# Mutating a minibinder against a bacterial DUF302 domain-containing protein

The starting design was an 82-residue helical minibinder that laid its third and fourth helices against a helix and a neighboring strand of the target, a bacterial DUF302 domain-containing protein. All structures and binding outcomes here were predicted from modeled complexes, and none was measured.

Target: MQQLDYTVETKNNFEDTVISIEAKAQEKGFRVLAVHDVKATLESKGFNRDPLTIIEICNAKYASEVLAKDIKLALMLPCPICVYVEDNKTFISAMRPAAIPDFFPEADIKTIADEVDKIVVSILDEIK

Starting binder: GETEEEQLSVLPPELREKYEAVAELIEEKAGKGDPEAEEELREFLREAMLYIEEKIEDPEDRERGKRALRRLKQRYRELAQQ

Structure prediction before any mutation:
């Protein structure tokens, strides 16, 4: 069974890690569509938490290909990458694109999903 | 301490020029709510971070470059909150 997430710990600090993920994603052909500072948003509403930022990345070519197969694949786009602090350690966690085909068996997206999965994993693995 | 010029010395001339241009844009437009300042800052931060992580081998020089980026980002935050 394909695991939902790929998660690594980084020795880089939280803020640098966010920038590094954005930069690496762009180098690998993905656009950063949004960066959500979840801690700041929740604190503005009176809720406390440790740092968490969600980075939404997308590649228009891959997105167009999967949407042509099944429009409901829009529910799985854009790809989220999370940077968060837990127990004074910084982690990067991404949803695995390779897990998506199990939910869309008729869409014939395994090759595309596996290609995107390799790129997403490489983004996380290359951040030091 | 360490000066902004010392922090920037680890970057190649073209990135130092972009830093100065973005710094000027931030001073001019960040407090006015102009989205151009944030957009240009984010693009510069991404480009400079990629250079620092891929082209700078000395750990202290890498950290020096990162401090310059954090200084610029902090300045933006200060002006955008006015």
């Amino acid at each position: 069974m394909q695991q939902l997430d790929y998660t690594v710990e980084t020795k880089n600090n939280f803020e640098d890690t966010v920038i590094s993920i954005e930069a690496k994603a762009q180098e690998k052909g993905f656009r950063v569509l949004a960066v959500h500072d979840v801690k700041a948003t929740l604190e503005s509403k009176g809720f406390n938490r440790d740092p968490l930022t969600i980075i939404e990345i997308c590649n228009a070519k891959y997105a167009s290909e999967v949407l042509a197969k099944d429009i409901k694949l829009a529910l799985m786009l854009p790809c989220p990458i999370c940077v968060y602090v837990e127990d004074n350690k910084t982690f990067i966690s991404a949803m695995r694109p390779a897990a998506i085909p199990d939910f869309f068996p008729e869409a014939d997206i395994k090759t595309i999903a596996d290609e995107v999965d390799k790129i997403v994993v490489s983004i996380l693995d290359e951040i030091k | 301490g360490e000066t902004e010029e010392e922090q920037l010395s680890v970057l190649p001339p073209e990135l130092r020029e972009k830093y100065e241009a973005v710094a000027e844009l931030i001073e001019e437009k960040a407090g006015k709510g102009d989205p151009e300042a944030e957009e240009e800052l984010r693009e510069f931060l991404r480009e400079a971070m990629l250079y620092i992580e891929e082209k700078i081998e000395d750990p202290e020089d890498r950290e020096r470059g990162k401090r310059a980026l954090r200084r610029l980002k902090q300045r933006y935050r200060e002006l955008a909150q006015q």

Binder Leu45 and Met49 rested on target Ile19, surrounded by salt bridges: binder Arg42 and Arg46 to target Glu22, Glu54 to Lys24, Arg70 to Asp16, and Arg77 to Glu15. Each design was made from the running best and compared with it.

## Helix 4 and target Glu15

The predicted effect of R67K with R77K on binding was neutral, so the starting design stayed the running best. Binder position 67 had no steady target contact either way, and Lys77 kept the salt bridge to target Glu15, suggesting that either cation could serve there. Binder Arg62 also came near the like-charged target Lys128.

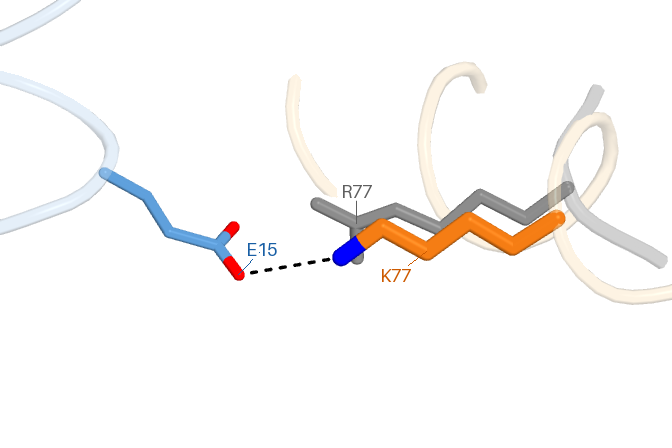
R77K beside target Glu15, with the old side chain gray, the new one orange and target residues blue. The close-ups each come from a single predicted structure, whose polar contacts are dashed; the text follows the consensus of the predictions, so the two can differ.

P13E with K73L was expected to strengthen the complex, and this became the running best. Binder position 13, in helix 2, made no steady target contact before or after. Lys73 had grazed target Glu15 and Ile19, whereas Leu73 grazed only Glu15. These contacts did not explain the gain, and neither mutation was tried alone.

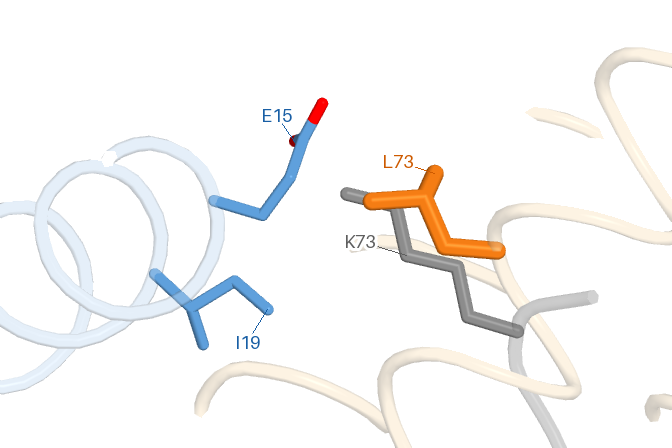
K73L beside target Glu15 and Ile19.

## Around target Ile19 and Glu22

The M49I/R77I variant was predicted to bind far less tightly than the running best, and it had no reliable docked position. Binder Met49 had covered target Asp16, Ile19 and Ser20, while Arg77 had paired with Glu15. Branched isoleucine may have fitted worse than flexible methionine, and it could not replace a salt bridge. Either loss could have mattered.

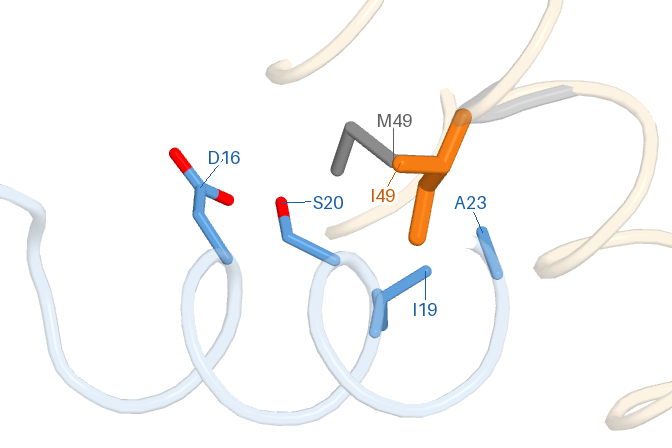
M49I, overlaid on the earlier pose, with target Asp16, Ile19, Ser20 and Ala23.

For R42F with M49K, the computed call was strongly unfavorable, with no convincing placement on the target. Binder Arg42 had bridged to target Glu22 and leaned on Val35. Phenylalanine removed that charge, while Lys49 probably brought an unwelcome one toward hydrophobic Ile19.

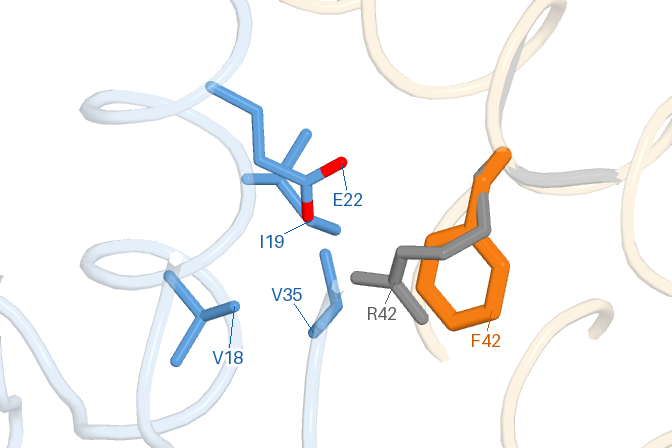
R42F, overlaid on the earlier pose, with target Val18, Ile19, Glu22 and Val35.

The modeled effect of L79K was strongly negative, leaving the binding geometry uncertain. Binder Leu79, in helix 4, had no steady target contact, so the interface offered no explanation. Perhaps the leucine helped hold the binder's own helices together.

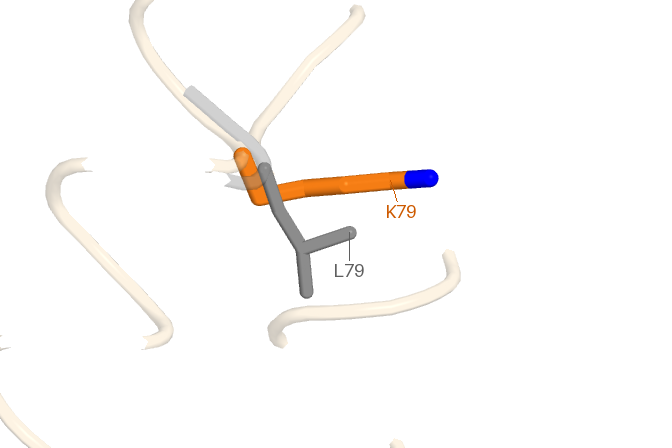
L79K, with no target residue close enough to be drawn.

L45I with R46K was expected to weaken the complex greatly, and no dependable arrangement emerged. Binder Leu45 had rested on target Ile19. Arg46 had lain across Glu22, Ala23 and Gln26, forming a salt bridge with Glu22 and a hydrogen bond with Gln26. Both swaps were conservative, so shape and reach apparently mattered at one position or both.

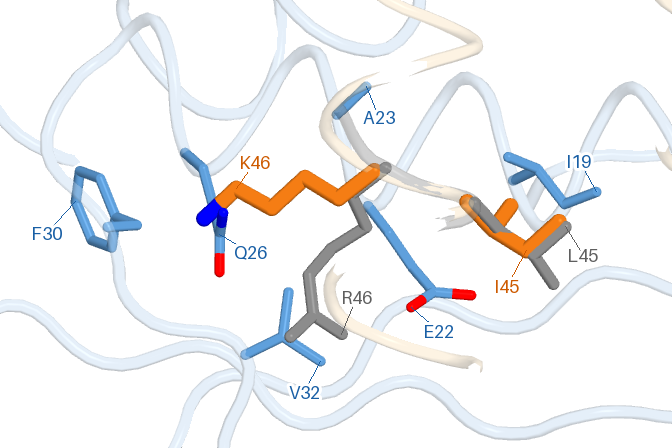
R46K and L45I, overlaid on the earlier pose, with target Ile19, Glu22, Ala23 and Gln26.

The R42S variant was predicted to bind much more weakly and could not be placed with confidence. Serine is too short to reach across to target Val35 as arginine did, and has no charge for Glu22. As a lone mutation, it pointed directly to binder Arg42 as an anchor.

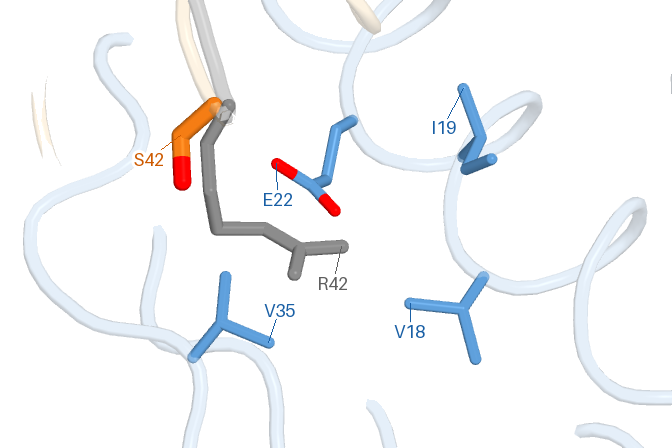
R42S, overlaid on the earlier pose, with target Val18, Ile19, Glu22 and Val35.

## The far end of helix 4

The computed verdict on R75A with Q81R was favorable, and both were carried into the new running best. Neither binder position touched the target steadily, before or after. Alanine favors helices, and a positive charge near the C-terminus can stabilize one, so the benefit may have come through the binder's fold.

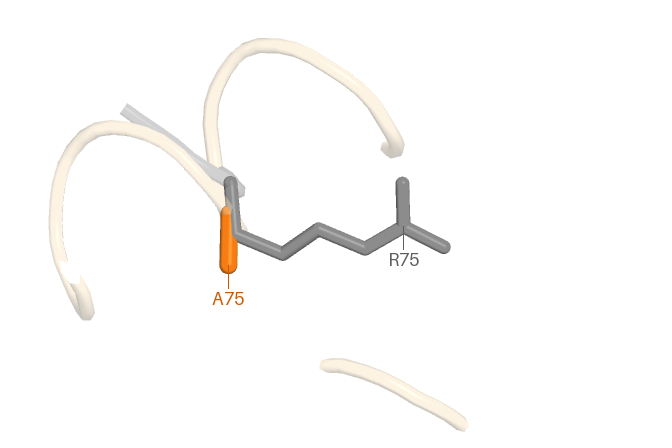
R75A, with no target residue close enough to be drawn.

## Along the target helix, from Asp16 to Glu27

The predicted effect of R46D with E54K was strongly negative, and the docking became unreliable. Binder Arg46, which by now also touched target Val32, had paired with Glu22, while binder Glu54 had paired with target Lys24. Both reversals would have put like charges together, although Lys54 might have suited nearby target Glu27.

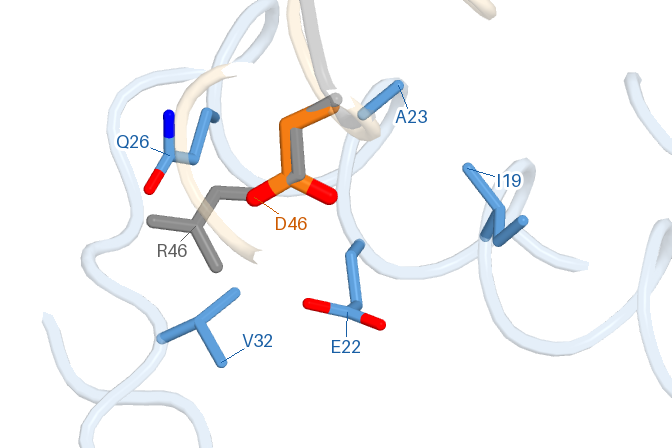
R46D, overlaid on the earlier pose, with target Glu22, Ala23, Gln26 and Val32.

R46Y with R70K was expected to weaken the complex severely, with no well-defined binding mode. Tyrosine could not reproduce binder Arg46's salt bridge to target Glu22. Binder Arg70 had both lain against target Asp16 and paired with its charge. Lysine kept the positive charge, but its share of the loss was unknown.

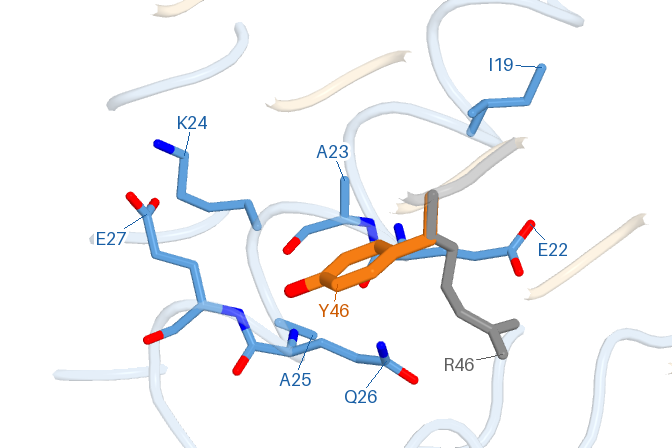
R46Y, overlaid on the earlier pose, with target Glu22, Ala23, Gln26 and Glu27.

The R46D/K66H variant was predicted to hold the target far less tightly, again without a trustworthy placement. Binder Asp46 would have faced acidic target Glu22. Binder Lys66 had rested against target Asp16, and shorter, mostly neutral histidine may have suited that acid less well.

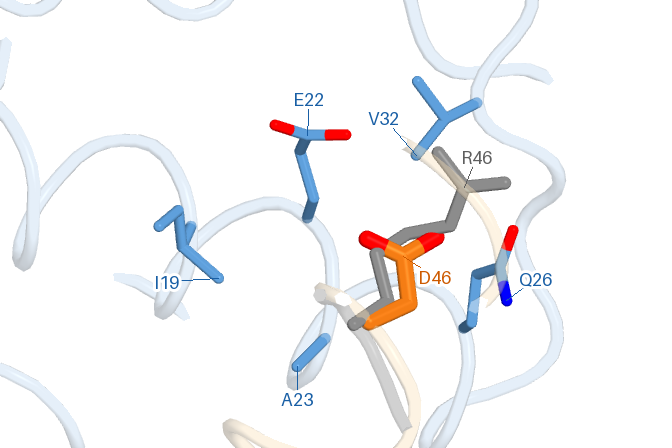
R46D, overlaid on the earlier pose, with target Ile19, Glu22, Ala23 and Gln26.

For R46I, the modeled call was strongly unfavorable. Binder Ile46 still touched target Glu22, Ala23 and Gln26, but the salt bridge, the hydrogen bond and the Val32 contact were gone. Binder Arg42 also lost target Val35, while Leu50 picked up Ala23. Filling the space was apparently no substitute for arginine's reach and polar tip.

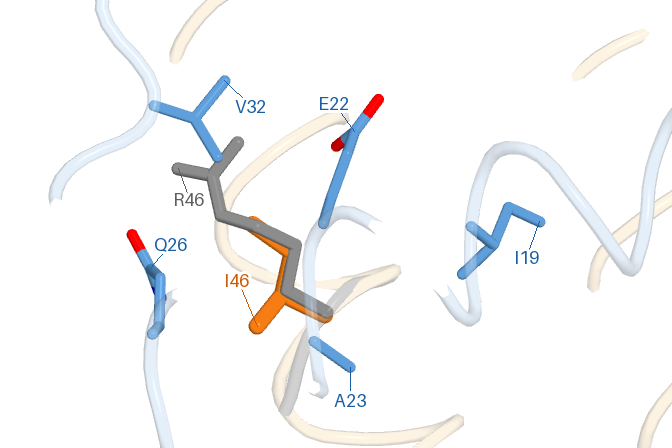
R46I among target Ile19, Glu22, Ala23, Gln26 and Val32.

The computed effect of R42L with E43Y was strongly negative, and the binder docked differently. Previously, binder Arg42 had held target Glu22 and Val35, and Glu43 had only brushed Gln26. Now Leu42 lay against target Cys58, Leu77 and Pro78, while Tyr43 met target Leu33 and Pro78 and hydrogen-bonded to Glu56. Trading charges for greasy side chains may have drawn the binder toward this more hydrophobic patch.

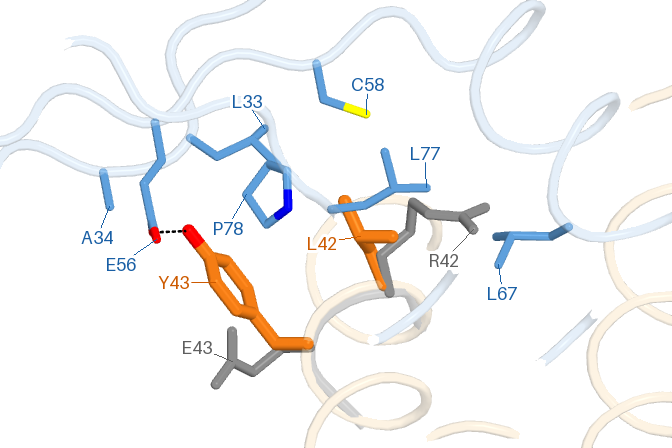
R42L and E43Y, overlaid with the earlier binder, beside target Leu33, Glu56, Cys58, Leu77 and Pro78.

## Helix 4 against target Glu15 and Asp16

L73Y was expected to weaken the complex sharply, and the model settled on no clear docking. Binder Leu73 had only skimmed target Glu15. Since both lysine and leucine had been accommodated here, the bulky, rigid ring may have crowded the interface.

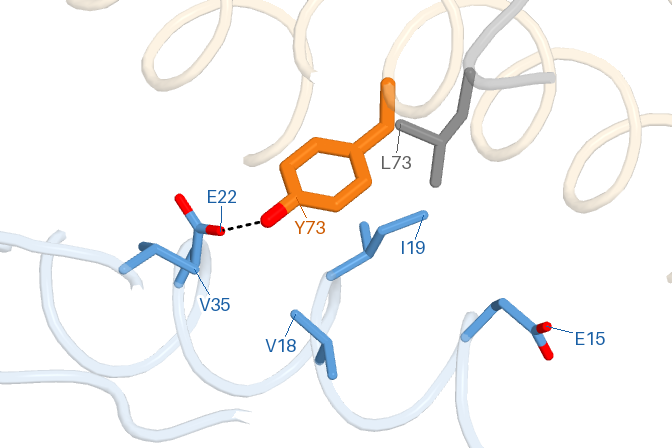
L73Y beside target Glu15, Val18, Ile19, Glu22 and Val35.

The K66S/R77M variant was predicted to bind far less tightly, with its position on the target unresolved. Binder Lys66 had touched target Asp16, and Arg77 had by this stage formed salt bridges with both Glu15 and Asp37. Removing two cations from this acidic region plausibly explained the loss.

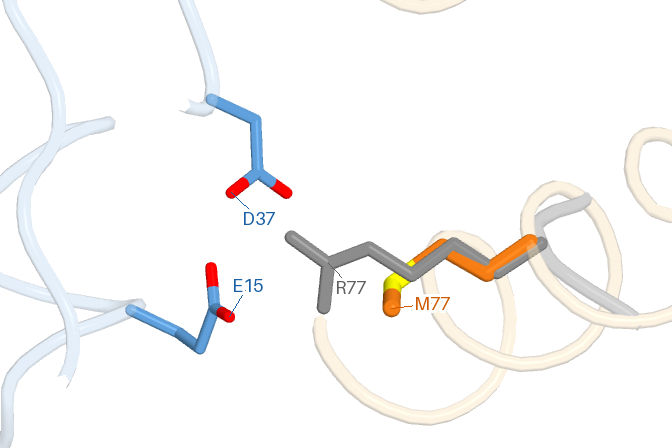
R77M, overlaid on the earlier pose, with target Glu15 and Asp37.

The predicted call on E54K with R70Y was strongly unfavorable, and no credible complex resulted. Each mutation removed a salt bridge, binder Glu54's to target Lys24 and binder Arg70's to target Asp16. Any attraction between Lys54 and target Glu27 was seemingly too little to compensate.

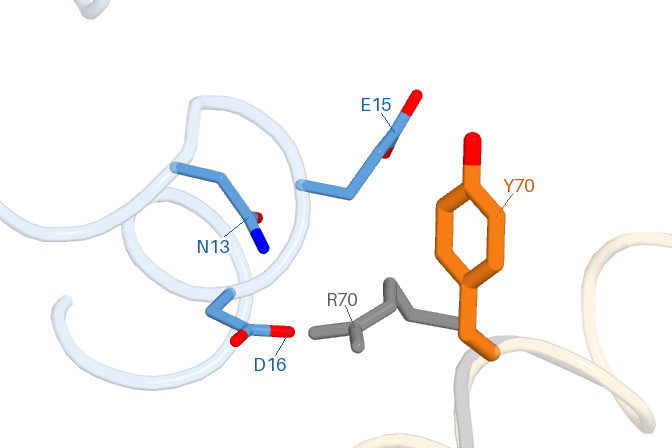
R70Y, overlaid on the earlier pose, with target Asn13, Glu15 and Asp16.

## Helix 3 against target Ser20 to Glu27

The modeled effect of R46F with E53Q was strongly negative, leaving the docking in doubt. Phenylalanine offered neither of binder Arg46's polar links to target Glu22 and Gln26. Binder Glu53 had hydrogen-bonded to target Ser20, which glutamine could do in principle, so position 46 was the likelier cause, though unproven.

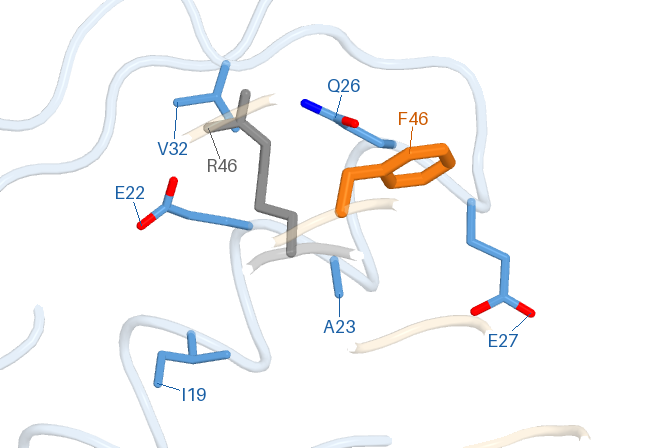
R46F among target Glu22, Ala23, Gln26, Glu27 and Val32.

L50Y was expected to strengthen the complex, and it became the running best. Like leucine before it, binder Tyr50 lay against target Glu27, and neighboring Met49 gained a contact with target Ala23. A broad ring with a polar tip may have suited this charged edge better while letting helix 3 sit more snugly.

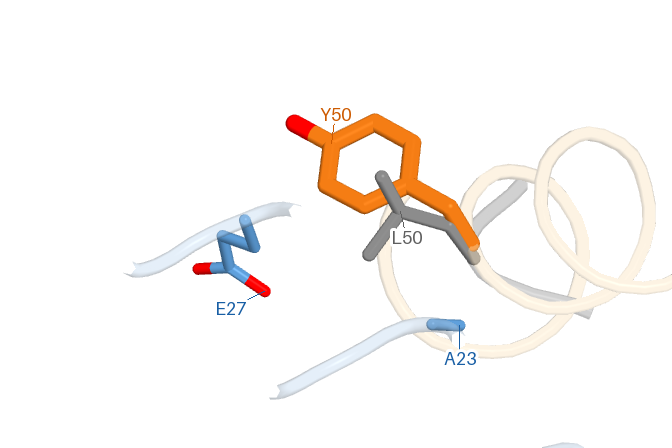
L50Y beside target Ala23 and Glu27.

## The whole interface

The best design overall carried P13E, L50Y, K73L, R75A and Q81R. It was predicted to bind far better than the start, with a confidently modeled interface.

Final binder: GETEEEQLSVLPEELREKYEAVAELIEEKAGKGDPEAEEELREFLREAMYYIEEKIEDPEDRERGKRALRRLLQAYRELARQ

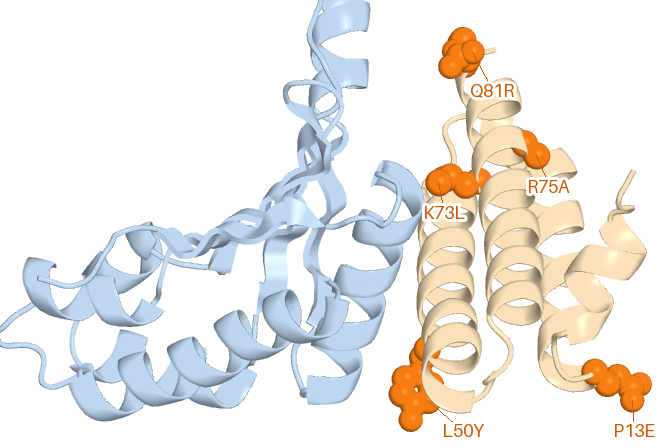
The final complex, with the target pale blue, the binder pale orange and the side chains that differ from the start as orange spheres.

The predictions favored arginine at binder positions 42 and 46, both pairing with target Glu22, with Arg42 reaching Val35 and Arg46 reaching Gln26 and Val32. Tyrosine was preferred to leucine at 50, against target Glu27. Single mutations supported all three choices.

Less certainly, because the evidence came from paired mutations, they favored keeping binder Leu45 and Met49 over target Ile19, Glu53 at Ser20, and Glu54 at Lys24. They likewise favored cations facing the target's acids: Lys66 and Arg70 at Asp16, and arginine or lysine at 77 for Glu15.

The changes to avoid were stripping or reversing those charges, putting a bulky ring at binder position 73, and replacing binder Leu79 with lysine, even though it made no steady contact with the target.